# Side-chain substitutions in a minibinder for a Reichenbachiella receiver domain

The target is a response regulator receiver domain-containing protein from Reichenbachiella.

Target sequence: MLRKALIVDDEDDIGLMVSRILTKEGLQAEHVNRIAAAKDKVQDGEYQAYLLDLNLPDGTGFDLIPLIRAQSPNARVIVISAHDGVYEMERVAQEKVHTFIKKPFTKSQIIEAIQGLEVQ

Starting binder sequence: MSKLEEASSKLEKRAYVFFLVEEGLSQPESKEEMEAKAKAYMESLGAETPEEVIEVAEKYFSERDEDELFRKMAKESIEELRRVIKEENQ

Predicted complex (target, then binder):
Amino acid sequence: MLRKALIVDDEDDIGLMVSRILTKEGLQAEHVNRIAAAKDKVQDGEYQAYLLDLNLPDGTGFDLIPLIRAQSPNARVIVISAHDGVYEMERVAQEKVHTFIKKPFTKSQIIEAIQGLEVQ
Amino acid sequence: MSKLEEASSKLEKRAYVFFLVEEGLSQPESKEEMEAKAKAYMESLGAETPEEVIEVAEKYFSERDEDELFRKMAKESIEELRRVIKEENQ
């Protein structure tokens, strides 16, 4: 079975770009563009990695992390955000985010973030 | 931006995203930069009108290996632009 990743980003073109990078690395990738849709995916599926934008039209991507941890305690949480202020970086550390990637991102940063991800 | 411009830009950006990933290039710095560069990229391939954007995009994707997700998204944006062009001609 392929490794699965969920991308949550309100910019569809960015979600598509990240999805394609991951798919070329052998992952199965899905993209949603708001927190509500992400919650449905977390409940319905099992993902080894979650790539989260922080600023979404219906709230903060940080709010997804407790739900992800409840469903998949060992899932890798990766944050991709334009904002790396003190508050964001403190929350990243508190939530045990695996990798923080500041936008604009490179292909290498995405690939490095999913290194060592467990195969299903 | 008109419905036609939005649908055209969406298809242009999907071809440009493919190009960015294939070349290992980074995300553009802003939404405006992504839009402008995607348009310029499609123009360099010969697409200046919405109808030409469809023609160029169909050829572009037909010549390349794609994963299922990307192929579905590209097809949807082509169909959307085709619909909007038809609506504008009525």
């Amino acid at each position: 079975m392929l490794r699965k990743a969920l991308i949550v980003d309100d910019e569809d073109d960015i979600g598509l770009m990240v999805s394609r990078i991951l798919t070329k690395e052998g992952l199965q990738a899905e993209h949603v563009n708001r927190i509500a849709a992400a919650k449905d995916k977390v409940q319905d599926g099992e993902y080894q990695a979650y790539l989260l934008d922080l600023n979404l039209p219906d709230g903060t991507g940080f709010d997804l992390i407790p739900l992800i941890r409840a469903q998949s305690p060992n899932a890798r949480v990766i944050v991709i955000s334009a904002h790396d202020g003190v508050y964001e970086m403190e929350r990243v550390a508190q939530e045990k985010v695996h990798t923080f990637i500041k936008k604009p991102f490179t292909k290498s940063q995405i690939i490095e973030a999913i290194q060592g991800l467990e195969v299903q | 931006m008109s419905k036609l411009e939005e649908a055209s830009s969406k298809l242009e950006k999907r071809a440009y995203v493919f190009f960015l990933v294939e070349e290992g290039l980074s995300q553009p710095e802003s939404k405006e930069e992504m839009e402008a560069k995607a348009k310029a990229y499609m123009e360099s391939l010969g697409a200046e009108t919405p109808e030409e954007v469809i023609e160029v995009a169909e050829k572009y994707f037909s010549e390349r290996d794609e994963d299922e997700l990307f192929r579905k998204m590209a097809k949807e944006s082509i169909e959307e632009l085709r619909r909007v062009i038809k609506e504008e001609n009525q």

However plausible they seem, the structures and binding effects described here are computed predictions, not measurements.

## Step 1

Problem: Can the binder substitutions V17->M and S26->N be regarded as beneficial for engaging the target?

Solution: No, they are predicted to be highly detrimental. In the starting binder, V17 in helix 1 rests against target D13, L16 and M17, and loop residue S26 meets target T106. The variant cannot be placed reliably on the target, so its contacts offer no explanation.

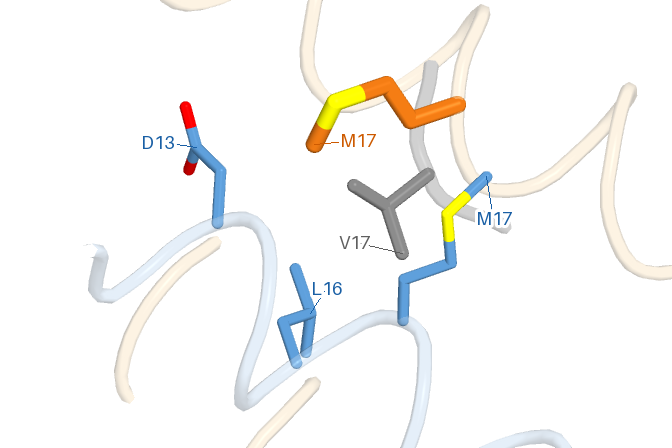
V17->M beside target D13, L16 and M17, with the old side chain gray, the new one orange and target residues blue. In every panel, a dashed line is a polar contact in that particular model; some don't hold up in repeat predictions, and the text doesn't count them.

## Step 2

Problem: Does the variant with S26->P and M73->A bind more tightly than the running best?

Solution: Yes, it is predicted to bind much more tightly, and both substitutions carry forward. Binder position 26 still touches target T106, and position 73 in helix 4 still touches target L16. Proline may stiffen the loop and alanine may fit more easily, but their contributions cannot be separated.

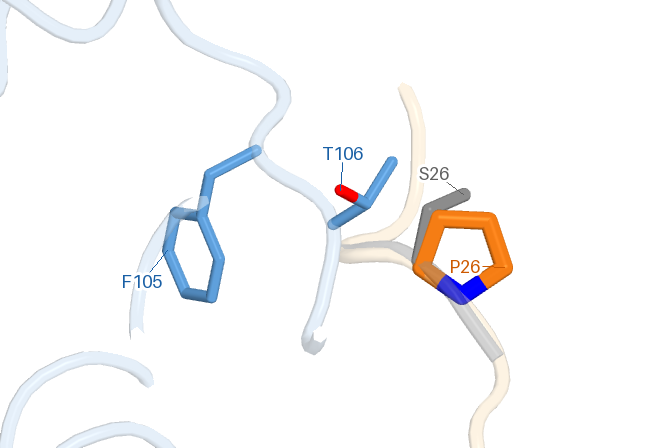
S26->P beside target F105 and T106.

## Step 3

Problem: Is K13->R with F18->Y an upgrade?

Solution: Yes, a predicted upgrade, and both helix 1 substitutions are kept. Arginine preserves lysine's salt bridge to target D13. Tyrosine lies against target R20 as phenylalanine does, and adds a hydrogen bond to it. That bond may help, though this step does not isolate it.

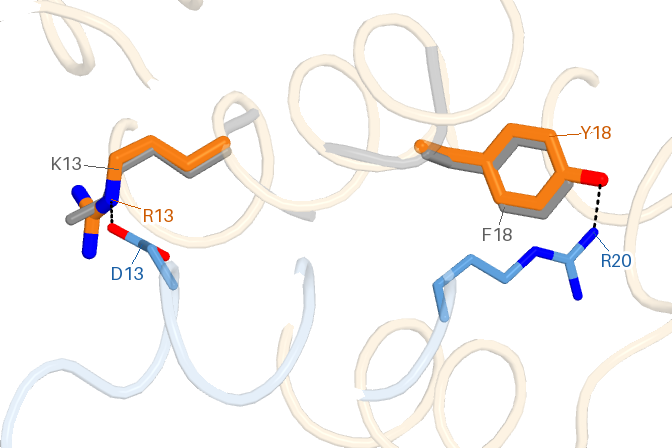
K13->R and F18->Y with target D13 and R20.

## Step 4

Problem: Does E66->L damage binding to the target?

Solution: It doesn't; predicted binding improves, and L66 joins the running best. Glutamate and leucine both only graze target R20 from this binder loop. The substitution removes a negative charge, but the contacts do not explain the gain.

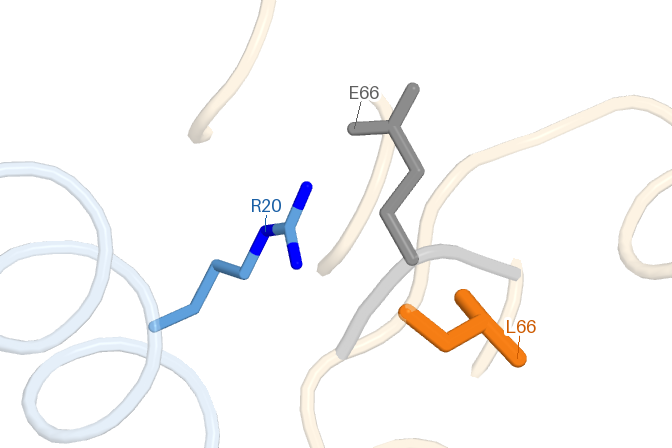
E66->L near target R20.

## Step 5

Problem: Is D67->Y likely to improve, impair or maintain binding?

Solution: It is expected to impair binding severely. Binder loop residue D67 forms a salt bridge with target R20 and touches T23. Tyrosine reaches both but cannot pair charges, a likely cause of the decline. Backbone hydrogen bonds from binder V21 to target K107 and binder D65 to target R20 also disappear.

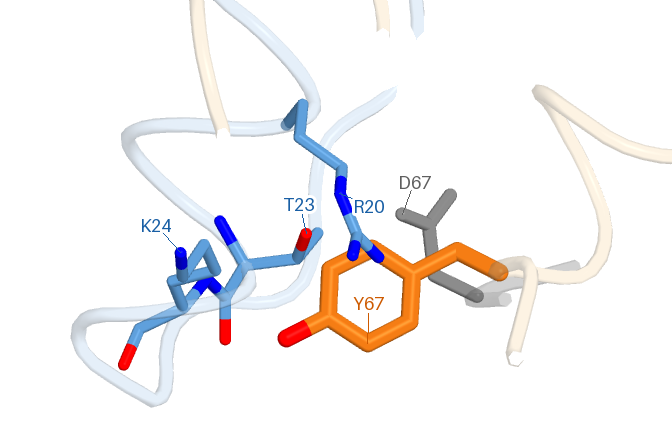
D67->Y with target R20, T23 and K24.

## Step 6

Problem: Can Y18->E with D67->K be considered beneficial?

Solution: No, the pair is modelled as very detrimental. Binder E18 replaces the ring's contacts with a salt bridge to target R20, but K67 loses aspartate's bridge and hardly reaches that arginine. Binder E22 also loses its bridges to target R20 and K24. One new charge pair probably cannot offset these losses.

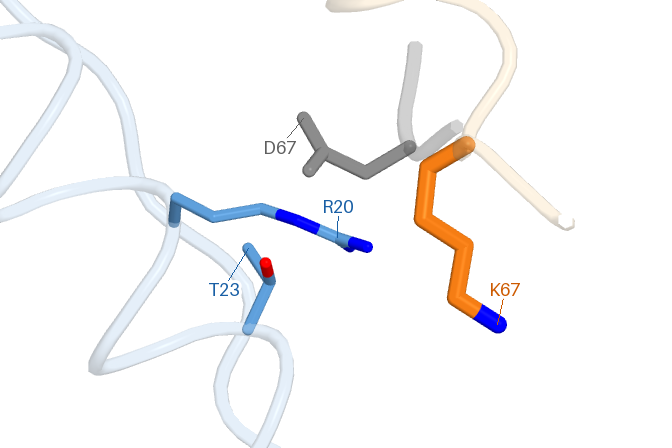
D67->K near target R20 and T23.

## Step 7

Problem: Do R14->V and Q27->M give tighter binding than the running best?

Solution: No; predicted binding is weaker. In helix 1, V14 keeps contact with target L16 but loses arginine's salt bridge to target D13. Binder loop residue Q27 nestles among target I14, K103, P104 and F105, hydrogen bonding to the F105 backbone through both its backbone and its side chain. Methionine lacks the side-chain amide and lies against target D13, I14 and M17 instead. Either loss could matter.

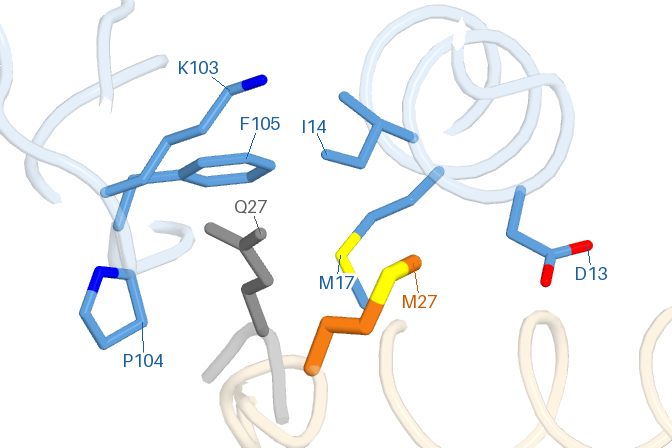
Q27->M with target D13, I14, M17, K103, P104 and F105.

## Step 8

Problem: Is R13->K with L66->R an upgrade?

Solution: No, a predicted downgrade. Binder K13 retains the salt bridge to target D13, while R66 makes no lasting contact. Target R20 loses its hydrogen bonds with binder Y18 and the D65 backbone, perhaps because a nearby positive charge unsettles it.

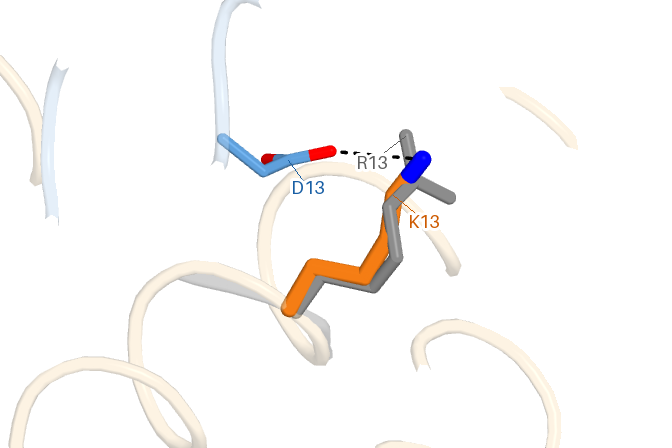
R13->K beside target D13.

## Step 9

Problem: Do Y18->I and E22->R damage binding?

Solution: They do; computed binding suffers greatly. Binder I18 only brushes target R20 and lacks tyrosine's hydrogen bond. Further along helix 1, R22 gives up glutamate's salt bridges to target R20 and K24 for a glancing contact with target K107. Both substitutions seem poorly matched to this basic patch.

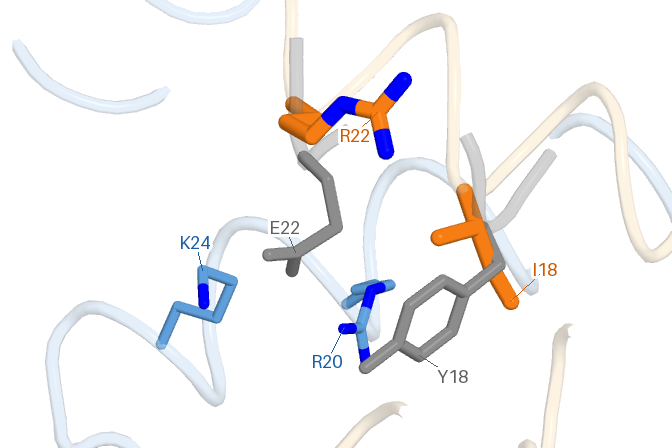
Y18->I and E22->R with target R20 and K24.

## Step 10

Problem: Would D67->W improve, impair or maintain binding?

Solution: It is predicted to impair binding sharply. Tryptophan lies against target L16 and R20 and hydrogen bonds to target S19. However, aspartate's salt bridge is gone, and binder Y18 loses its hold on target R20. As with tyrosine, added bulk appears a poor exchange for negative charge.

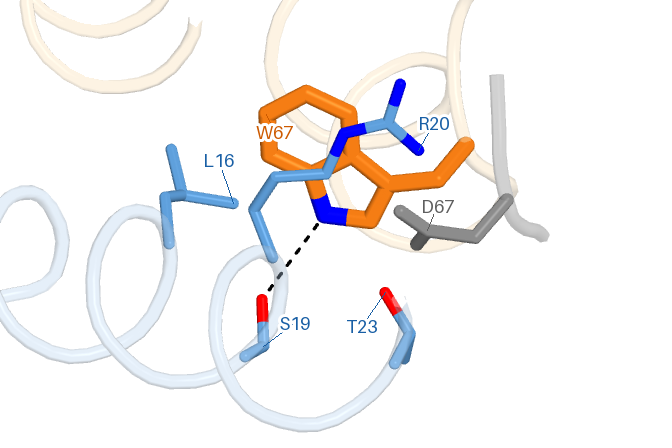
D67->W with target L16, S19, R20 and T23.

## Step 11

Problem: Can E29->I be regarded as beneficial?

Solution: No, it is predicted to be inconsequential and is not kept. Either side chain only skims target P104 from this binder loop, which may be why swapping charge for hydrophobicity matters little.

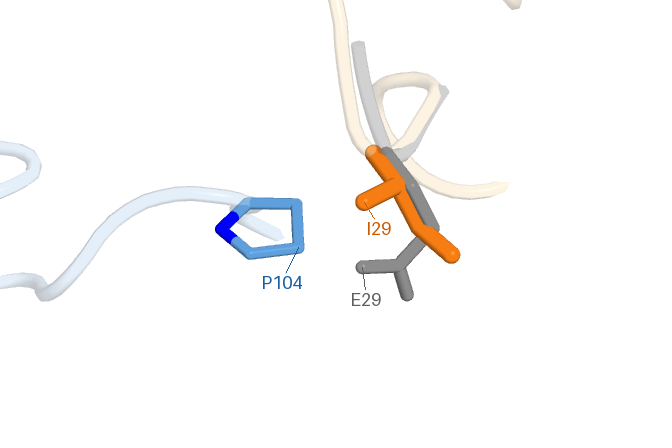
E29->I near target P104.

## Step 12

Problem: Does the E52->D variant bind more tightly than the running best?

Solution: No, modelled binding is essentially unchanged, and E52 stays. Neither residue holds a target contact from binder helix 3, and shortening the side chain preserves its charge.

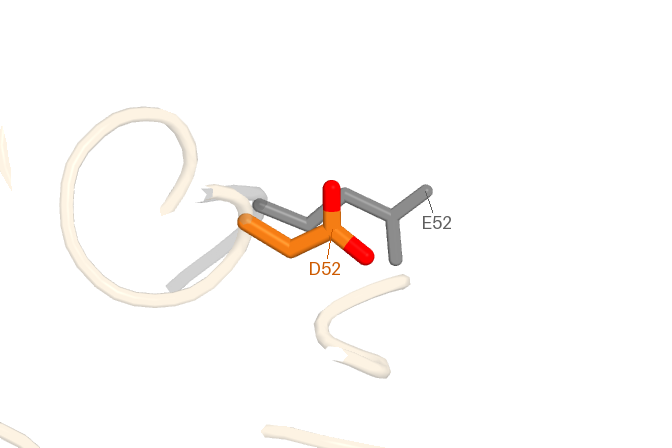
E52->D, with no target residue close enough to draw.

## Step 13

Problem: Is E29->F with M34->Y an upgrade?

Solution: No, a large predicted downgrade. Binder F29 settles against target P104, and Y34 in helix 2 against target D13, where the original residues make only faint contact. These closer contacts do not explain the decline, and they show that more packing need not be better.

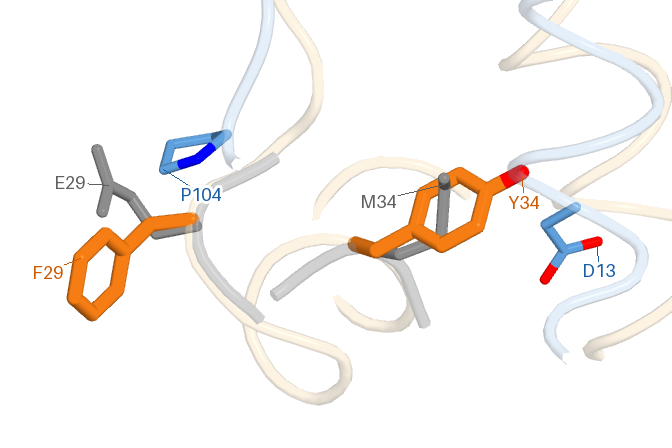
E29->F and M34->Y with target P104 and D13.

## Step 14

Problem: Does R13->E damage binding?

Solution: It does; predicted binding suffers. Binder E13 still touches target D13, but two neighboring negative charges replace the salt bridge. Repulsion is the likely cost.

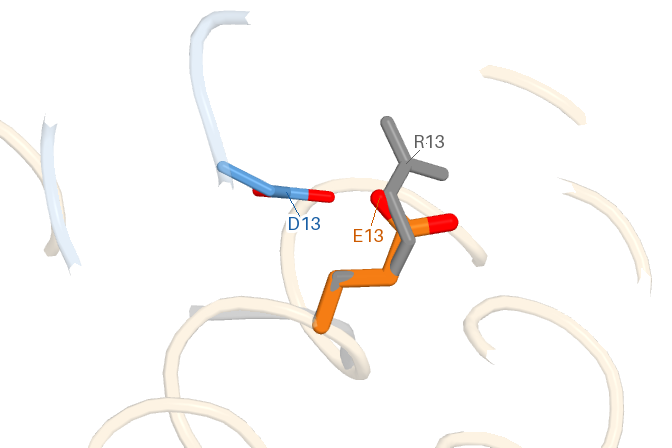
R13->E beside target D13.

## Step 15

Problem: Are R13->A and L69->A likely to improve, impair or maintain binding?

Solution: They are expected to maintain it, and neither is adopted. Binder A13 loses the salt bridge to target D13. In helix 4, L69 lightly touches target L16, S19, A29 and H31, and alanine reaches only the first two. Unless the substitutions offset each other, avoiding repulsion at binder position 13 seems to matter more than keeping the bridge.

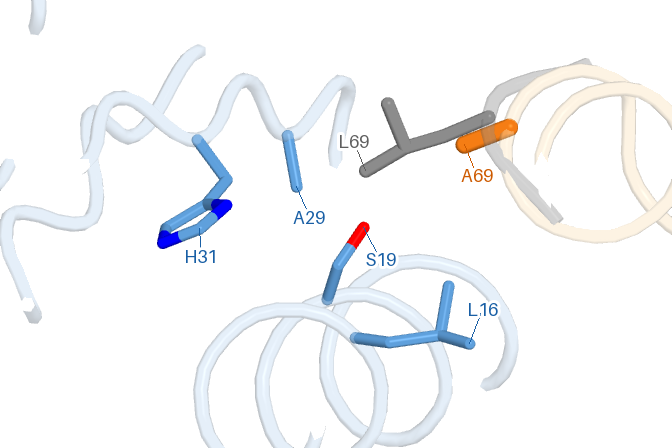
L69->A with target L16, S19, A29 and H31.

## Step 16

Problem: Can V21->S with D67->E be counted as beneficial?

Solution: No, the pair is computed to be strongly detrimental. In helix 1, V21 sits against target M17, R20 and I21, with a backbone hydrogen bond to target K107. Serine offers only a hydrogen bond to R20, and binder Q27 loses its backbone pairing with target F105. Since E67 keeps the salt bridge to target R20, lost hydrophobic packing is the likelier cause, though it is not isolated.

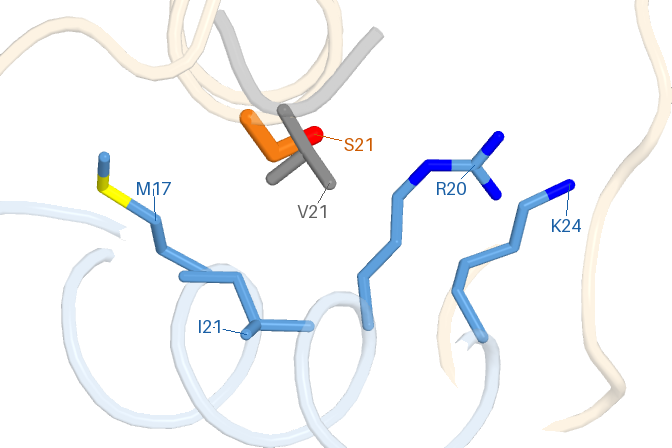
V21->S with target M17, R20, I21 and K24.

## Step 17

Problem: Does the variant with V17->T and Q27->M bind more tightly than the running best?

Solution: No; binding is predicted to be weaker. The more polar binder T17 keeps contact with target M17 but loses L16. Binder M27 again leaves the target's K103–F105 loop, and binder P26 loses target T106. The repeated shift suggests that glutamine anchors the binder loop, although methionine is never tested alone.

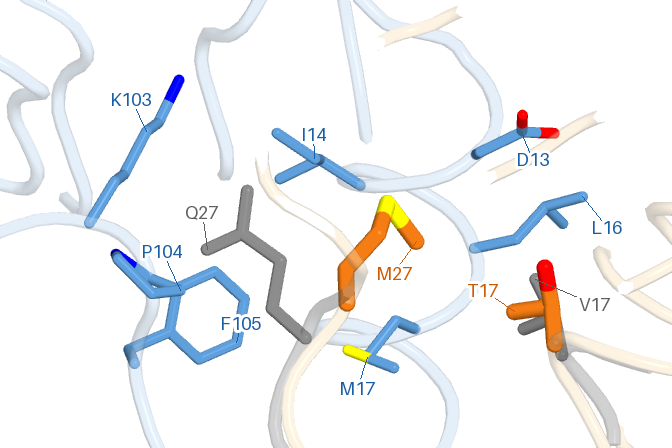
V17->T and Q27->M with target D13, I14, L16, M17 and K103–F105.

## Step 18

Problem: Is P26->F an upgrade?

Solution: No, a steep downgrade in predicted binding. Proline touches only target T106, whereas phenylalanine also covers P104 and F105. Neighboring binder Q27 loses target K103 and gains target M17, suggesting that the large ring, or the loss of proline's rigidity, distorts the loop.

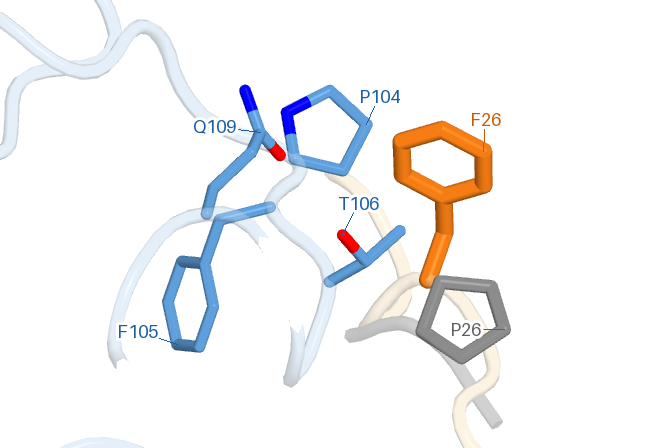
P26->F with target P104, F105, T106 and Q109.

## Step 19

Problem: Does P26->Y damage binding?

Solution: It does; modelled binding suffers badly. Tyrosine also spreads across target P104, F105 and T106. Binder Q27 again picks up target M17, this time losing its side-chain hydrogen bond to the target F105 backbone. Both rings appear to gain contact at their neighbor's expense.

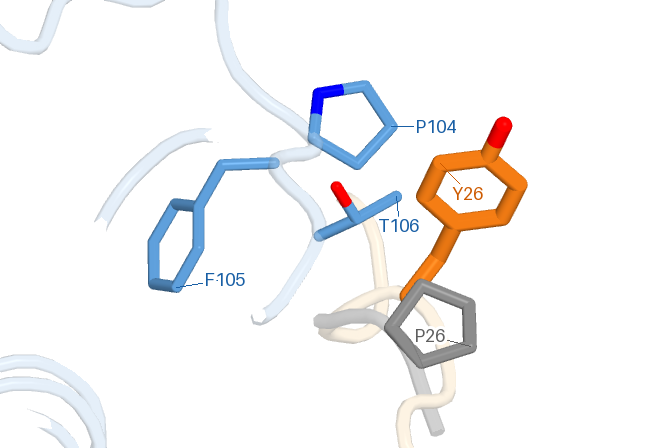
P26->Y with target P104, F105 and T106.

## What this target wants from a binder

The best design overall is the one from step 4, carrying K13->R, F18->Y, S26->P, E66->L and M73->A. It is predicted to bind far better than the start, with a confidently modelled interface.

Final binder sequence: MSKLEEASSKLERRAYVYFLVEEGLPQPESKEEMEAKAKAYMESLGAETPEEVIEVAEKYFSERDLDELFRKAAKESIEELRRVIKEENQ

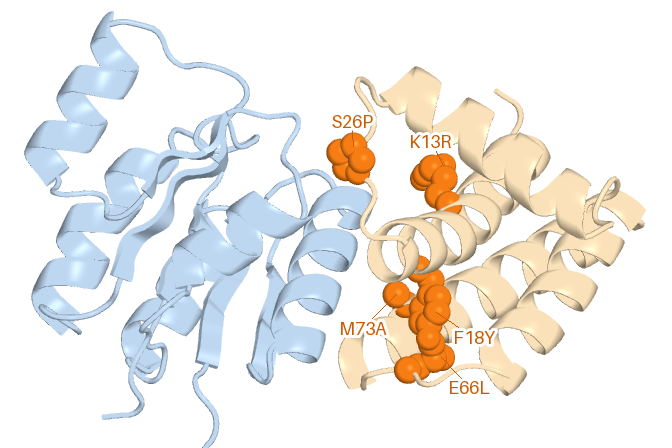
The final complex, with the target pale blue, the binder pale orange and side chains that differ from the start as orange spheres.

The predictions favor a hydrophobic center, with binder V17, L20, V21, F70 and A73 covering target L16, M17 and I21. Beside it, they favor acidic side chains at binder positions 22 and 67, facing the basic patch of target R20 and K24. Binder Y18 and the D65 backbone add hydrogen bonds to that arginine, and leucine is preferred to glutamate at nearby position 66. Along the target's K103–T106 loop, the favored pair is a compact P26 and a hydrogen-bonding Q27. Binder R13 and R14 complement target D13, though the R13 bridge appears dispensable.

In the binder, the predictions most directly disfavor aromatic rings at 26 or 67 and glutamate at 13. Paired substitutions also argue, less conclusively, against polar residues at 17 or 21, positive charges at 22, 66 or 67, losing the ring at 18, methionine at 17 or 27, and aromatic rings at 29 and 34 together.